Editing a minibinder against PurS

The target is PurS, a subunit of phosphoribosylformylglycinamidine synthase, from a Candidatus Woesearchaeota archaeon. The site spans a helical face from Thr18 to Ile29, strand residues including Arg39, Thr116 and Trp118, and a largely loop stretch from Lys138 to Gln147. None of these binders has been made or tested; all structures and outcomes are predictions.

Target sequence: MPAKTVEMIVSLKVPDTTAITALQTLQKIGFSKIRNVGRYDYYKFSIEGNEEKFRSQICKADILVNANKHAYTFSIPRENNIKILVKNINDDGSIILATLKNRLGFKNIEKIEKGTLWSLTIEADEKEAGKIADKAAKELLVNENYQEYKILGD

Starting binder: NEDEEEEEEENEELEEEFKEFFRLPLLKFKQNIKSSKNKKKLFQKLYKQGEKFELEYAQLIDSNKLQEIRIQFIYGLKKIMK

The predicted pose of the binder on its target:
């Protein structure tokens, strides 16, 4: 039986000062067409069993989602934003996985991928926006000495 | 939960240590930028230095905090350049 996947993104309920500063910094660097920056914690779970039941349970795991401070969703926004997923090369999610399985009872998780999802609003056509996003990642959002990134499609 | 509290305190101490490594370079940049013949090269030097410092803490400090500090550092450099 093939494993099923569930994606969850987590953000602050209040304005994210790191995302705000990232936008200001990108504009100071010269990225005048970037109009907004969003930032999310990103999780992708490979699971056995019922996806809907898993969604109803995983959003209550306080090591991932603090109900007082965070909003979450199980769908990556499809709006006219470019998404950049940043991951640490040497972080395979094993510590979070162990906590979820052994302390919080999530026995059905096989793998976790985690990272930071950046959402850029870019006033350019799709091809130019992709080039701007790639350059913004290299100049601010990613330290390629220990991180890798991928620009996600809609 | 005592182990979680101790880990949080250790992370906060490491975060402050990491921030302190950036404070002096920013001060020196502010002092030196007006006399610099090539402000872009001085910026690039400090930018690369910051990436190397960040790498030293990459497995010790939470990624969200590292990215926050990196972004604040680069913002500070660009603000000084005007």
């Amino acid at each position: 039986m093939p494993a099923k996947t569930v994606e969850m993104i987590v953000s602050l309920k209040v304005p994210d000062t790191t995302a705000i500063t990232a936008l200001q910094t990108l504009q100071k660097i010269g990225f005048s067409k970037i109009r907004n920056v969003g930032r999310y914690d990103y999780y992708k779970f490979s699971i056995e069993g019922n996806e809907e039941k898993f969604r109803s349970q995983i959003c209550k795991a306080d090591i991932l989602v603090n109900a007082n401070k965070h909003a979450y969703t199980f769908s990556i926004p499809r709006e006219n934003n470019i998404k950049i997923l940043v991951k640490n090369i040497n972080d395979d999610g094993s510590i979070i996985l162990a906590t979820l399985k052994n302390r919080l009872g999530f026995k059905n998780i096989e793998k976790i991928e985690k990272g930071t999802l950046w959402s850029l609003t870019i006033e350019a056509d799709e091809k130019e926006a992709g080039k701007i996003a790639d350059k913004a990642a290299k100049e601010l959002l990613v330290n390629e000495n220990y991180q890798e990134y991928k620009i996600l499609g809609d | 939960n005592e182990d979680e509290e101790e880990e949080e305190e250790e992370n906060e101490e490491l975060e402050e240590e990491f921030k302190e490594f950036f404070r002096l370079p920013l001060l020196k940049f502010k002092q030196n930028i007006k006399s610099s013949k090539n402000k872009k090269k001085l910026f690039q030097k400090l930018y690369k230095q910051g990436e190397k410092f960040e790498l030293e803490y990459a497995q010790l400090i939470d990624s969200n905090k590292l990215q926050e500090i990196r972004i604040q550092f680069i913002y500070g450099l660009k603000k000084i350049m005007k």

The 82-residue binder meets this site with its second and third helices. Each mutant is built on and compared with the current lead, initially the starting design. Edits always refer to the binder.

The first mutant carries E54S and Y75Q. Glu54, on helix 2, hydrogen-bonds to the target's Asn143 and Tyr146, while Tyr75, on helix 3, lies against its Thr21, Gln24, Thr25 and Lys28. The mutant comes out far behind in the prediction, with no reliable placement on the target. Serine probably cannot reach the loop and glutamine lacks a broad ring, but either loss could be responsible.

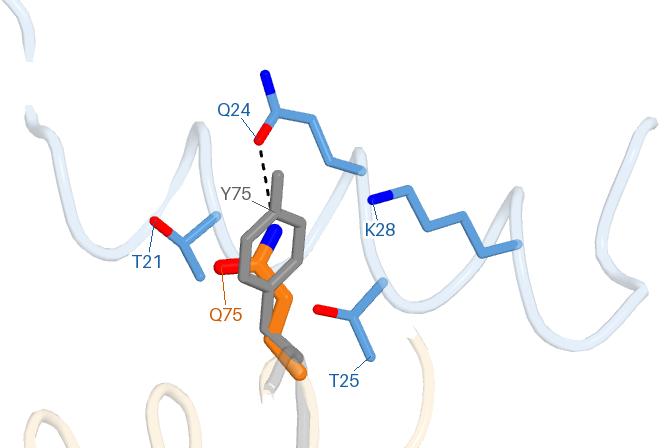
Y75Q beside target Thr21, Gln24, Thr25 and Lys28, with the old side chain gray, the new one orange and target residues blue. In every panel, a dashed line is a polar contact in that particular model; some don't hold up in repeat predictions, and the text doesn't count them.

Next come E4D and A58F. Glu4, on helix 1, has no lasting target contact, and Ala58, on helix 2, rests against the target's Tyr146. The pair is predicted to be deleterious. Asp4 stays clear of the target and Phe58 still meets Tyr146, so the ring finds no new partner. It may be too bulky here, though the contacts do not show why.

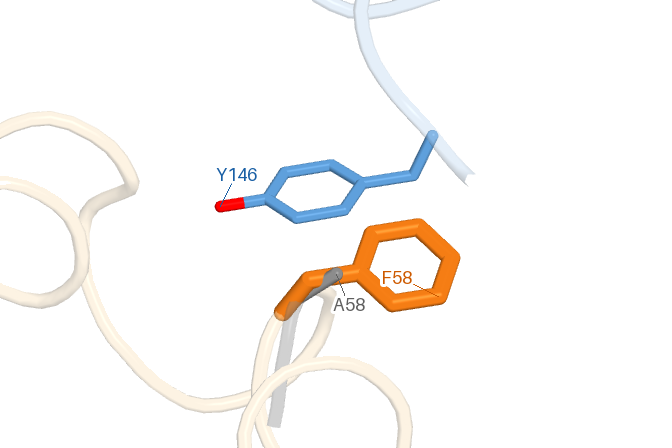
A58F beside target Tyr146.

E54Q, L66I and E68D alter the binder's link to Asn143 and Tyr146, along with two helix 3 residues that only graze the target's Tyr146 and Thr18, respectively. The prediction puts this mutant far behind, and its binding mode is uncertain. Glutamine keeps glutamate's length, so the carboxylate itself may matter. However, isoleucine and aspartate also suit helices less well than the residues they replace.

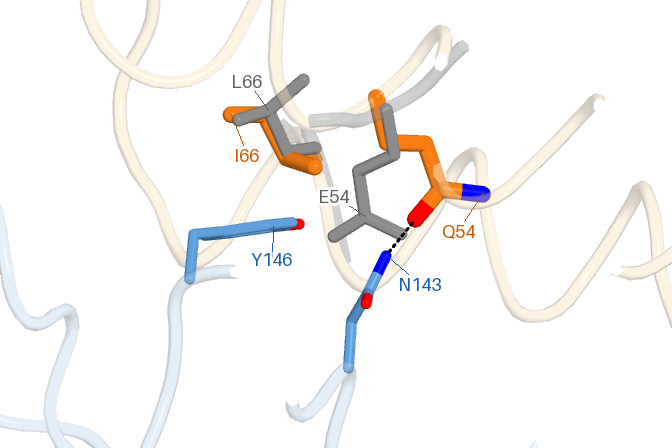
E54Q and L66I with target Asn143 and Tyr146.

Another mutant combines E54S, Q67D and Y75N. Besides the loop bonds of Glu54 and the helical contacts of Tyr75, this involves Gln67 on helix 3, which hydrogen-bonds to the target's Arg39 and Thr116. The set is predicted to be strongly deleterious, and no dependable complex emerges. Shortening side chains at three separate patches plausibly leaves too little to hold the binder in place.

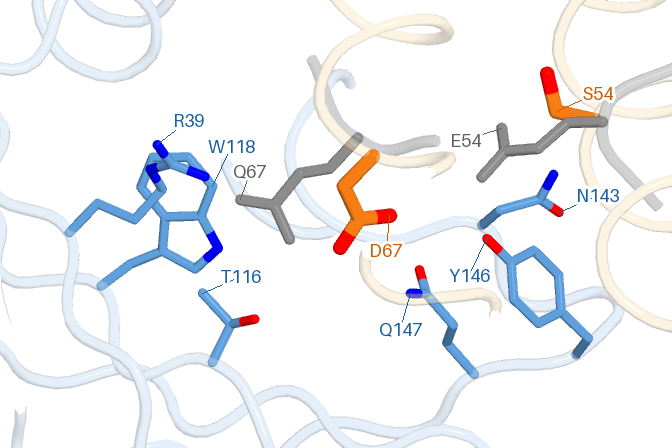
Q67D and E54S, overlaid on the earlier design's pose, with target Arg39, Thr116, Trp118, Asn143 and Tyr146.

Y47K, A58S and N64D follow. Tyr47, on helix 2, leans on the target's Glu139 and hydrogen-bonds to the backbone there and at Lys138. Ala58 touches Tyr146, and Asn64, on helix 3, bonds to the target's Asp41. This mutant comes out ahead in the prediction and becomes the current lead, with all three edits carried forward. Lys47 keeps the Glu139 contacts, Ser58 stays against Tyr146, and Asp64 gives up Asp41 for a light touch on Arg39. The binder's Glu68 also settles against Thr18. Placing lysine near an acid and aspartate near an arginine may improve the charge match, though no single edit can be credited.

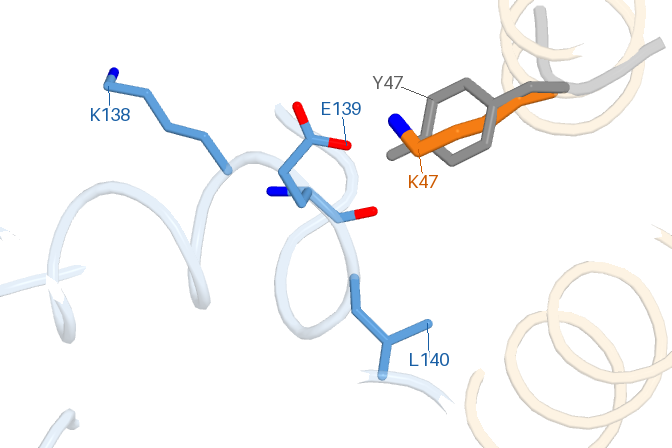
Y47K with target Lys138, Glu139 and Leu140.

The next edits are E51G, R70F and Y75M. Glu51, on helix 2, lies against the target's Asn143 and bonds to it through its own backbone. Arg70, on helix 3, hydrogen-bonds to the backbone of target Leu140 and Leu141, and Tyr75 covers the helical face. Predicted binding falls far behind, without a trustworthy pose. Phenylalanine cannot donate arginine's hydrogen bonds, glycine tends to loosen helices, and methionine has no ring; any of these could contribute.

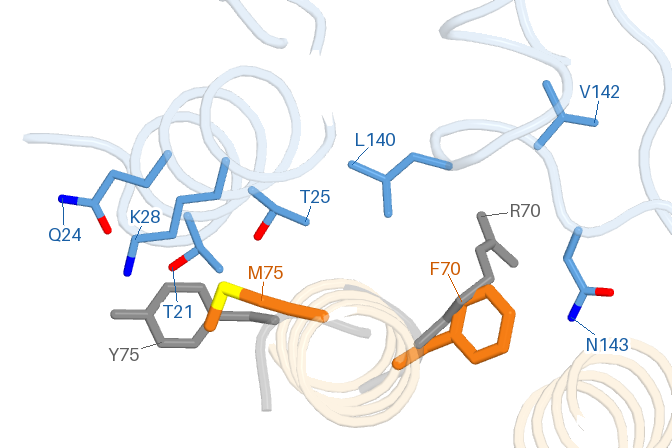
Y75M and R70F with target Thr21, Gln24, Thr25, Lys28, Leu140 and Asn143.

L55M, S63Y and Y75T are tried together. Leu55, on helix 2, sits against the target's Asn145 and Tyr146; Ser63, on helix 3, now only brushes Asn88, Tyr146 and Gln147; and Tyr75 spans Thr21 to Lys28. The combination is predicted to be deleterious. Met55 keeps its neighbors, Tyr63 and Arg70 gain hydrogen bonds to Gln147, and Thr75 bonds to Thr25. Yet Thr75 reaches nothing else, Arg70 lets go of the Leu140 backbone, and Asp64 nears the like-charged Asp41. The new bonds apparently cannot offset these costs.

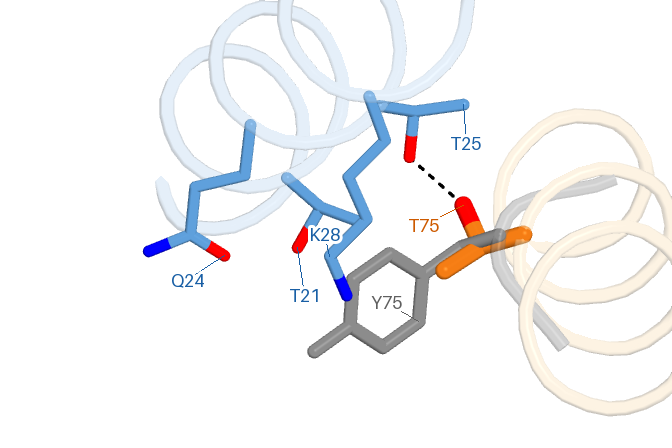
Y75T with target Thr21, Gln24, Thr25 and Lys28.

K47R, Y75G and K78L change the residue bonded to the target's Glu139, the ring on its helical face, and a helix 3 lysine lying along its Lys28 and Ile29. In the prediction, this mutant trails by a wide margin. Arg47 only skims Lys138 and Glu139, Gly75 hardly meets Thr25, and Leu78 retains Ile29 alone. Uncovering so much of the target helix is a likely cause, along with the lost bond to Glu139.

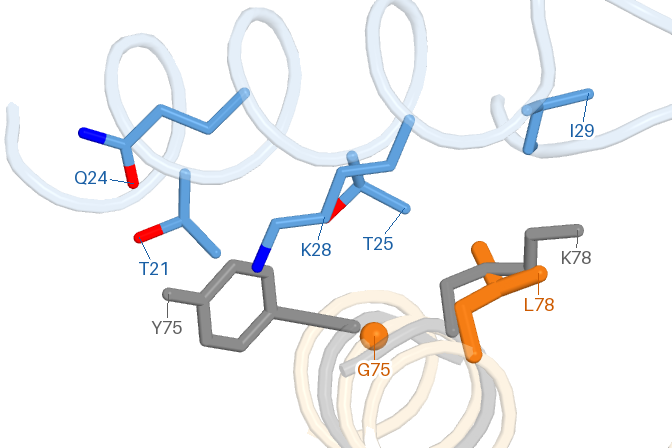
Y75G and K78L with target Thr21, Gln24, Thr25, Lys28 and Ile29.

With E51R, S58V and S63A, the residues replaced are those beside the target's Asn143, against Tyr146 and loosely near Asn88. The result comes out behind in the prediction. Arg51 keeps Asn143 and adds hydrogen bonds to the backbone of Lys138, Glu139 and Val142, while Lys47 forms a salt bridge with Glu139. Val58 and Ala63 remain near Tyr146 and Asn88, and Glu68 leaves Thr18. These contacts do not readily explain the decline, a reminder that extra bonds need not improve a design.

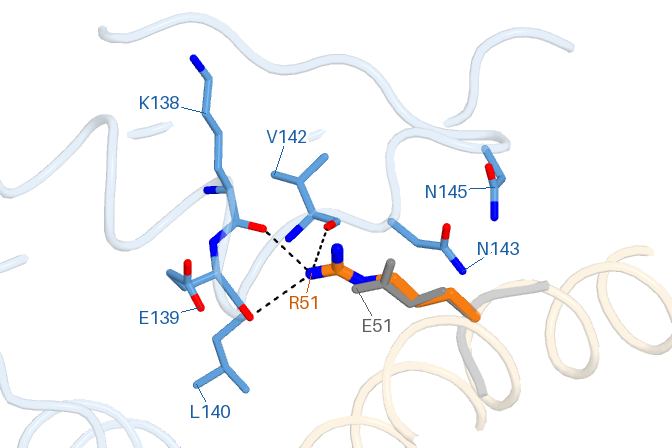
E51R with target Lys138, Glu139, Val142 and Asn143.

Now consider E51Y and I71M. Glu51 adjoins the target's Asn143, and Ile71, on helix 3, nestles among its Thr21, Ala22, Trp118 and Leu140. Together they are predicted to be strongly deleterious. Tyr51 holds Asn143 and adds a bond to the Glu139 backbone, but Met71 loses Trp118. Further along, Ile74, Tyr75 and Lys78 lose Thr25, Thr21 and Lys28, respectively, despite new salt bridges elsewhere. Flexible methionine may seat helix 3 less well than branched isoleucine, although Tyr51 could share the blame.

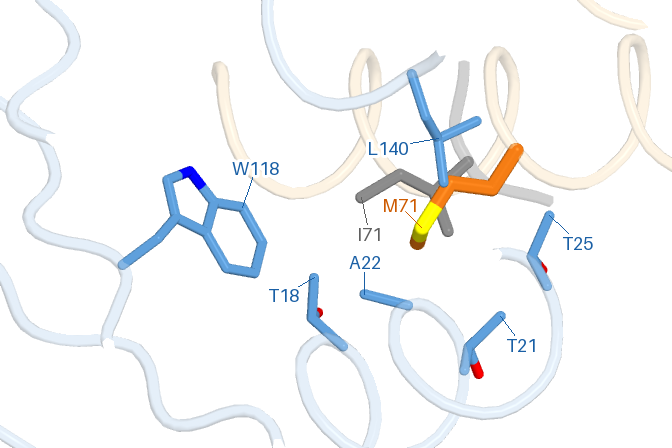
I71M with target Thr21, Ala22, Trp118 and Leu140.

P25L and I74V come next. The binder's Pro25, on helix 1, makes no persistent target contact, while Ile74, on helix 3, touches the target's Thr25 and Leu140. The pair is predicted to be beneficial, and both edits enter the current lead. Val74 keeps both partners, Leu25 stays off the interface, Arg70 gains a bond to Gln147, and Glu68 slips off Thr18. Valine may fit more comfortably, or replacing proline may steady the binder's fold; this mutant cannot separate the two.

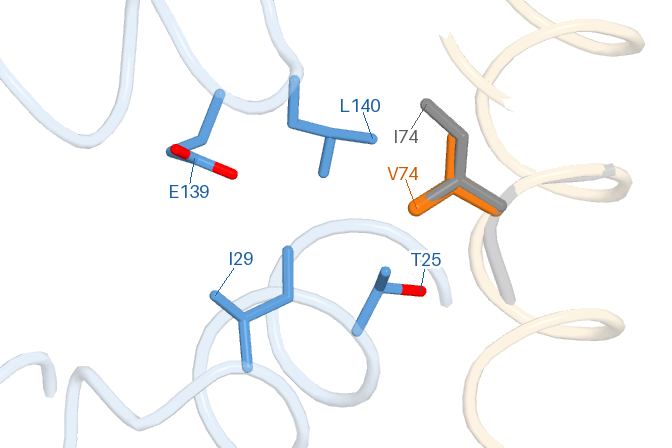
I74V with target Thr25, Ile29, Glu139 and Leu140.

L14A and K40Q, on helices 1 and 2 and without regular target contacts, accompany Y75T, which replaces the ring lying across the target helix. The prediction places this mutant behind. Thr75 keeps only a hydrogen bond to Thr25, and Lys78 loses Lys28. As the other edits remain off the interface, the missing ring is the likeliest cause, though an effect on the fold is possible.

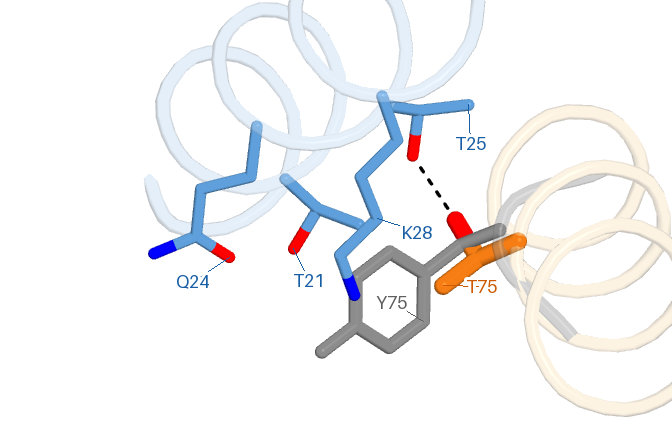
Y75T among target Thr21, Gln24, Thr25 and Lys28.

The following mutant has L55E, E68M and Y75F. Leu55 contacts the target's Asn145 and Tyr146, Glu68 grazes Thr18, and Tyr75 covers Thr21, Gln24, Thr25 and Lys28. The set is predicted to be roughly neutral and is not kept. Glu55 preserves both contacts, Met68 spreads over Thr17, Thr18 and Thr21, and Phe75 holds Thr25 and Lys28. Ile71 trades Trp118 for Thr25. An aromatic ring may supply much of what position 75 needs, though Met68 could be masking a loss.

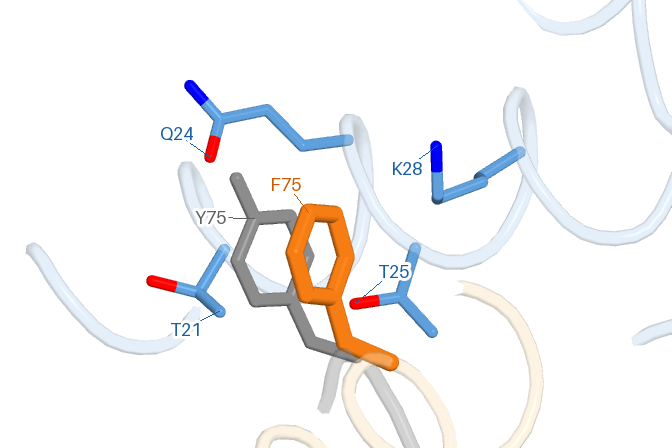
Y75F with target Thr21, Gln24, Thr25 and Lys28.

K47E and E51F replace the lysine bonded to the target's Glu139 backbone and the glutamate against its Asn143. This pair comes out behind in the prediction. Phe51 keeps Asn143 and adds a backbone bond to Asn145, and Asp64 pairs with Arg39, but Glu47 makes only slight contact with Glu139. The lost bond and the placing of one acid near another offer a plausible explanation.

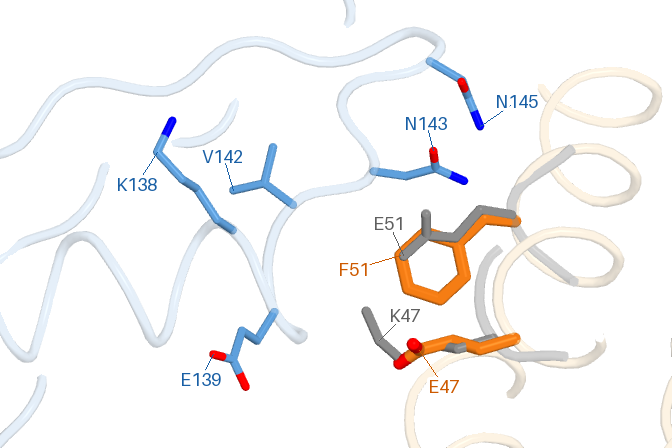
E51F and K47E with target Lys138, Glu139, Asn143 and Asn145.

Q59H and V74Y alter a helix 2 residue that brushes the target's Asn90 and the valine against its Thr25 and Leu140. Their predicted effect is deleterious. His59 remains peripheral, while Tyr74 keeps both partners, reaches Ile29 and hydrogen-bonds to Glu139. The added contacts do not account for the outcome; a large ring may crowd a space that suits valine.

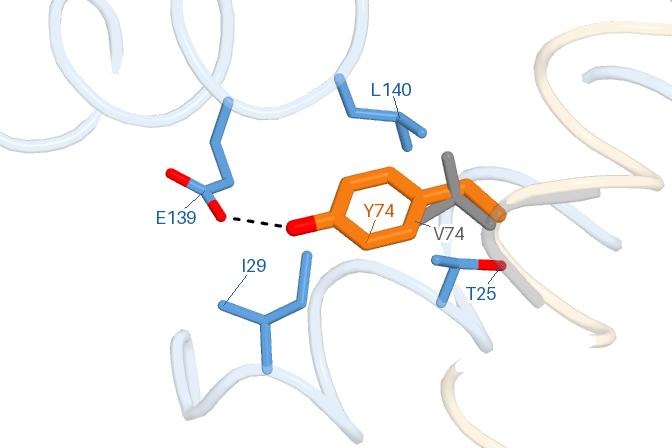
V74Y with target Thr25, Ile29, Glu139 and Leu140.

E51V and K78Y change the residues lying against the target's Asn143 and along its Lys28 and Ile29. Here the prediction puts the mutant behind. Tyr78 keeps both neighbors, but Val51 retains only the backbone bond to Asn143. Although Lys47 gains a salt bridge to Glu139, Gln67 loses Arg39 and Trp118. Valine's short reach and poor fit in helices may disturb the binder's seating.

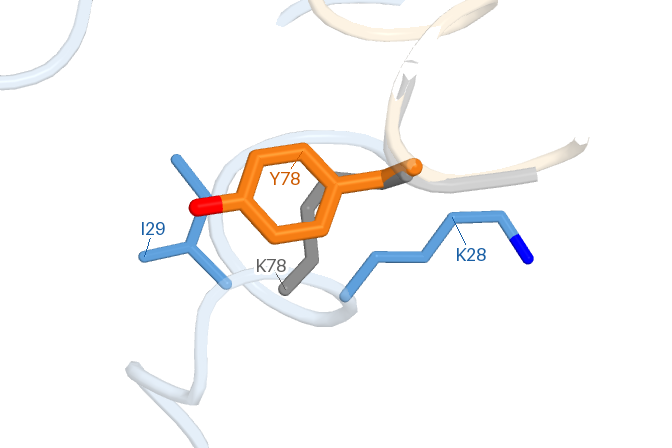
K78Y with target Lys28 and Ile29.

The best design overall carries P25L, Y47K, A58S, N64D and I74V. It comes out far ahead of the start in the prediction, with a confidently modelled interface.

Final binder: NEDEEEEEEENEELEEEFKEFFRLLLLKFKQNIKSSKNKKKLFQKLKKQGEKFELEYSQLIDSDKLQEIRIQFVYGLKKIMK

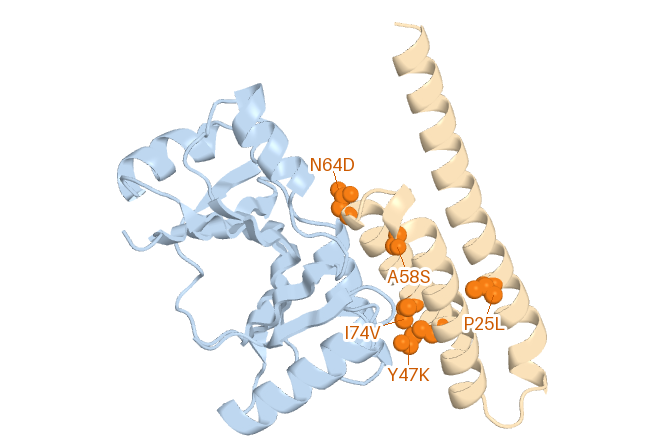
The final complex, with the target pale blue, the binder pale orange and side chains that differ from the start as orange spheres.

The predictions favor a binder that holds the target's loop and helical face together, though grouped edits make each preference an inference. On helix 2, they favor Lys47 near Glu139, assisted by a hydrogen bond from Gln44, with Glu51 against Asn143 and Glu54 bonding to Asn143 and Tyr146. Small Ser58 suits Tyr146, while position 55 appears more tolerant. On helix 3, they favor long hydrogen-bonding side chains in Gln67, for Arg39 and Thr116, and Arg70, for the Leu140 and Leu141 backbone. Branched Ile71 and compact Val74 fit around Leu140, and an aromatic residue at 75 joins Lys78 in covering the target helix. The predictions discourage replacing Glu51 or Glu54, removing the ring at 75, putting an acid at 47, adding bulk at 58 or 74, and trading close packing for extra hydrogen bonds.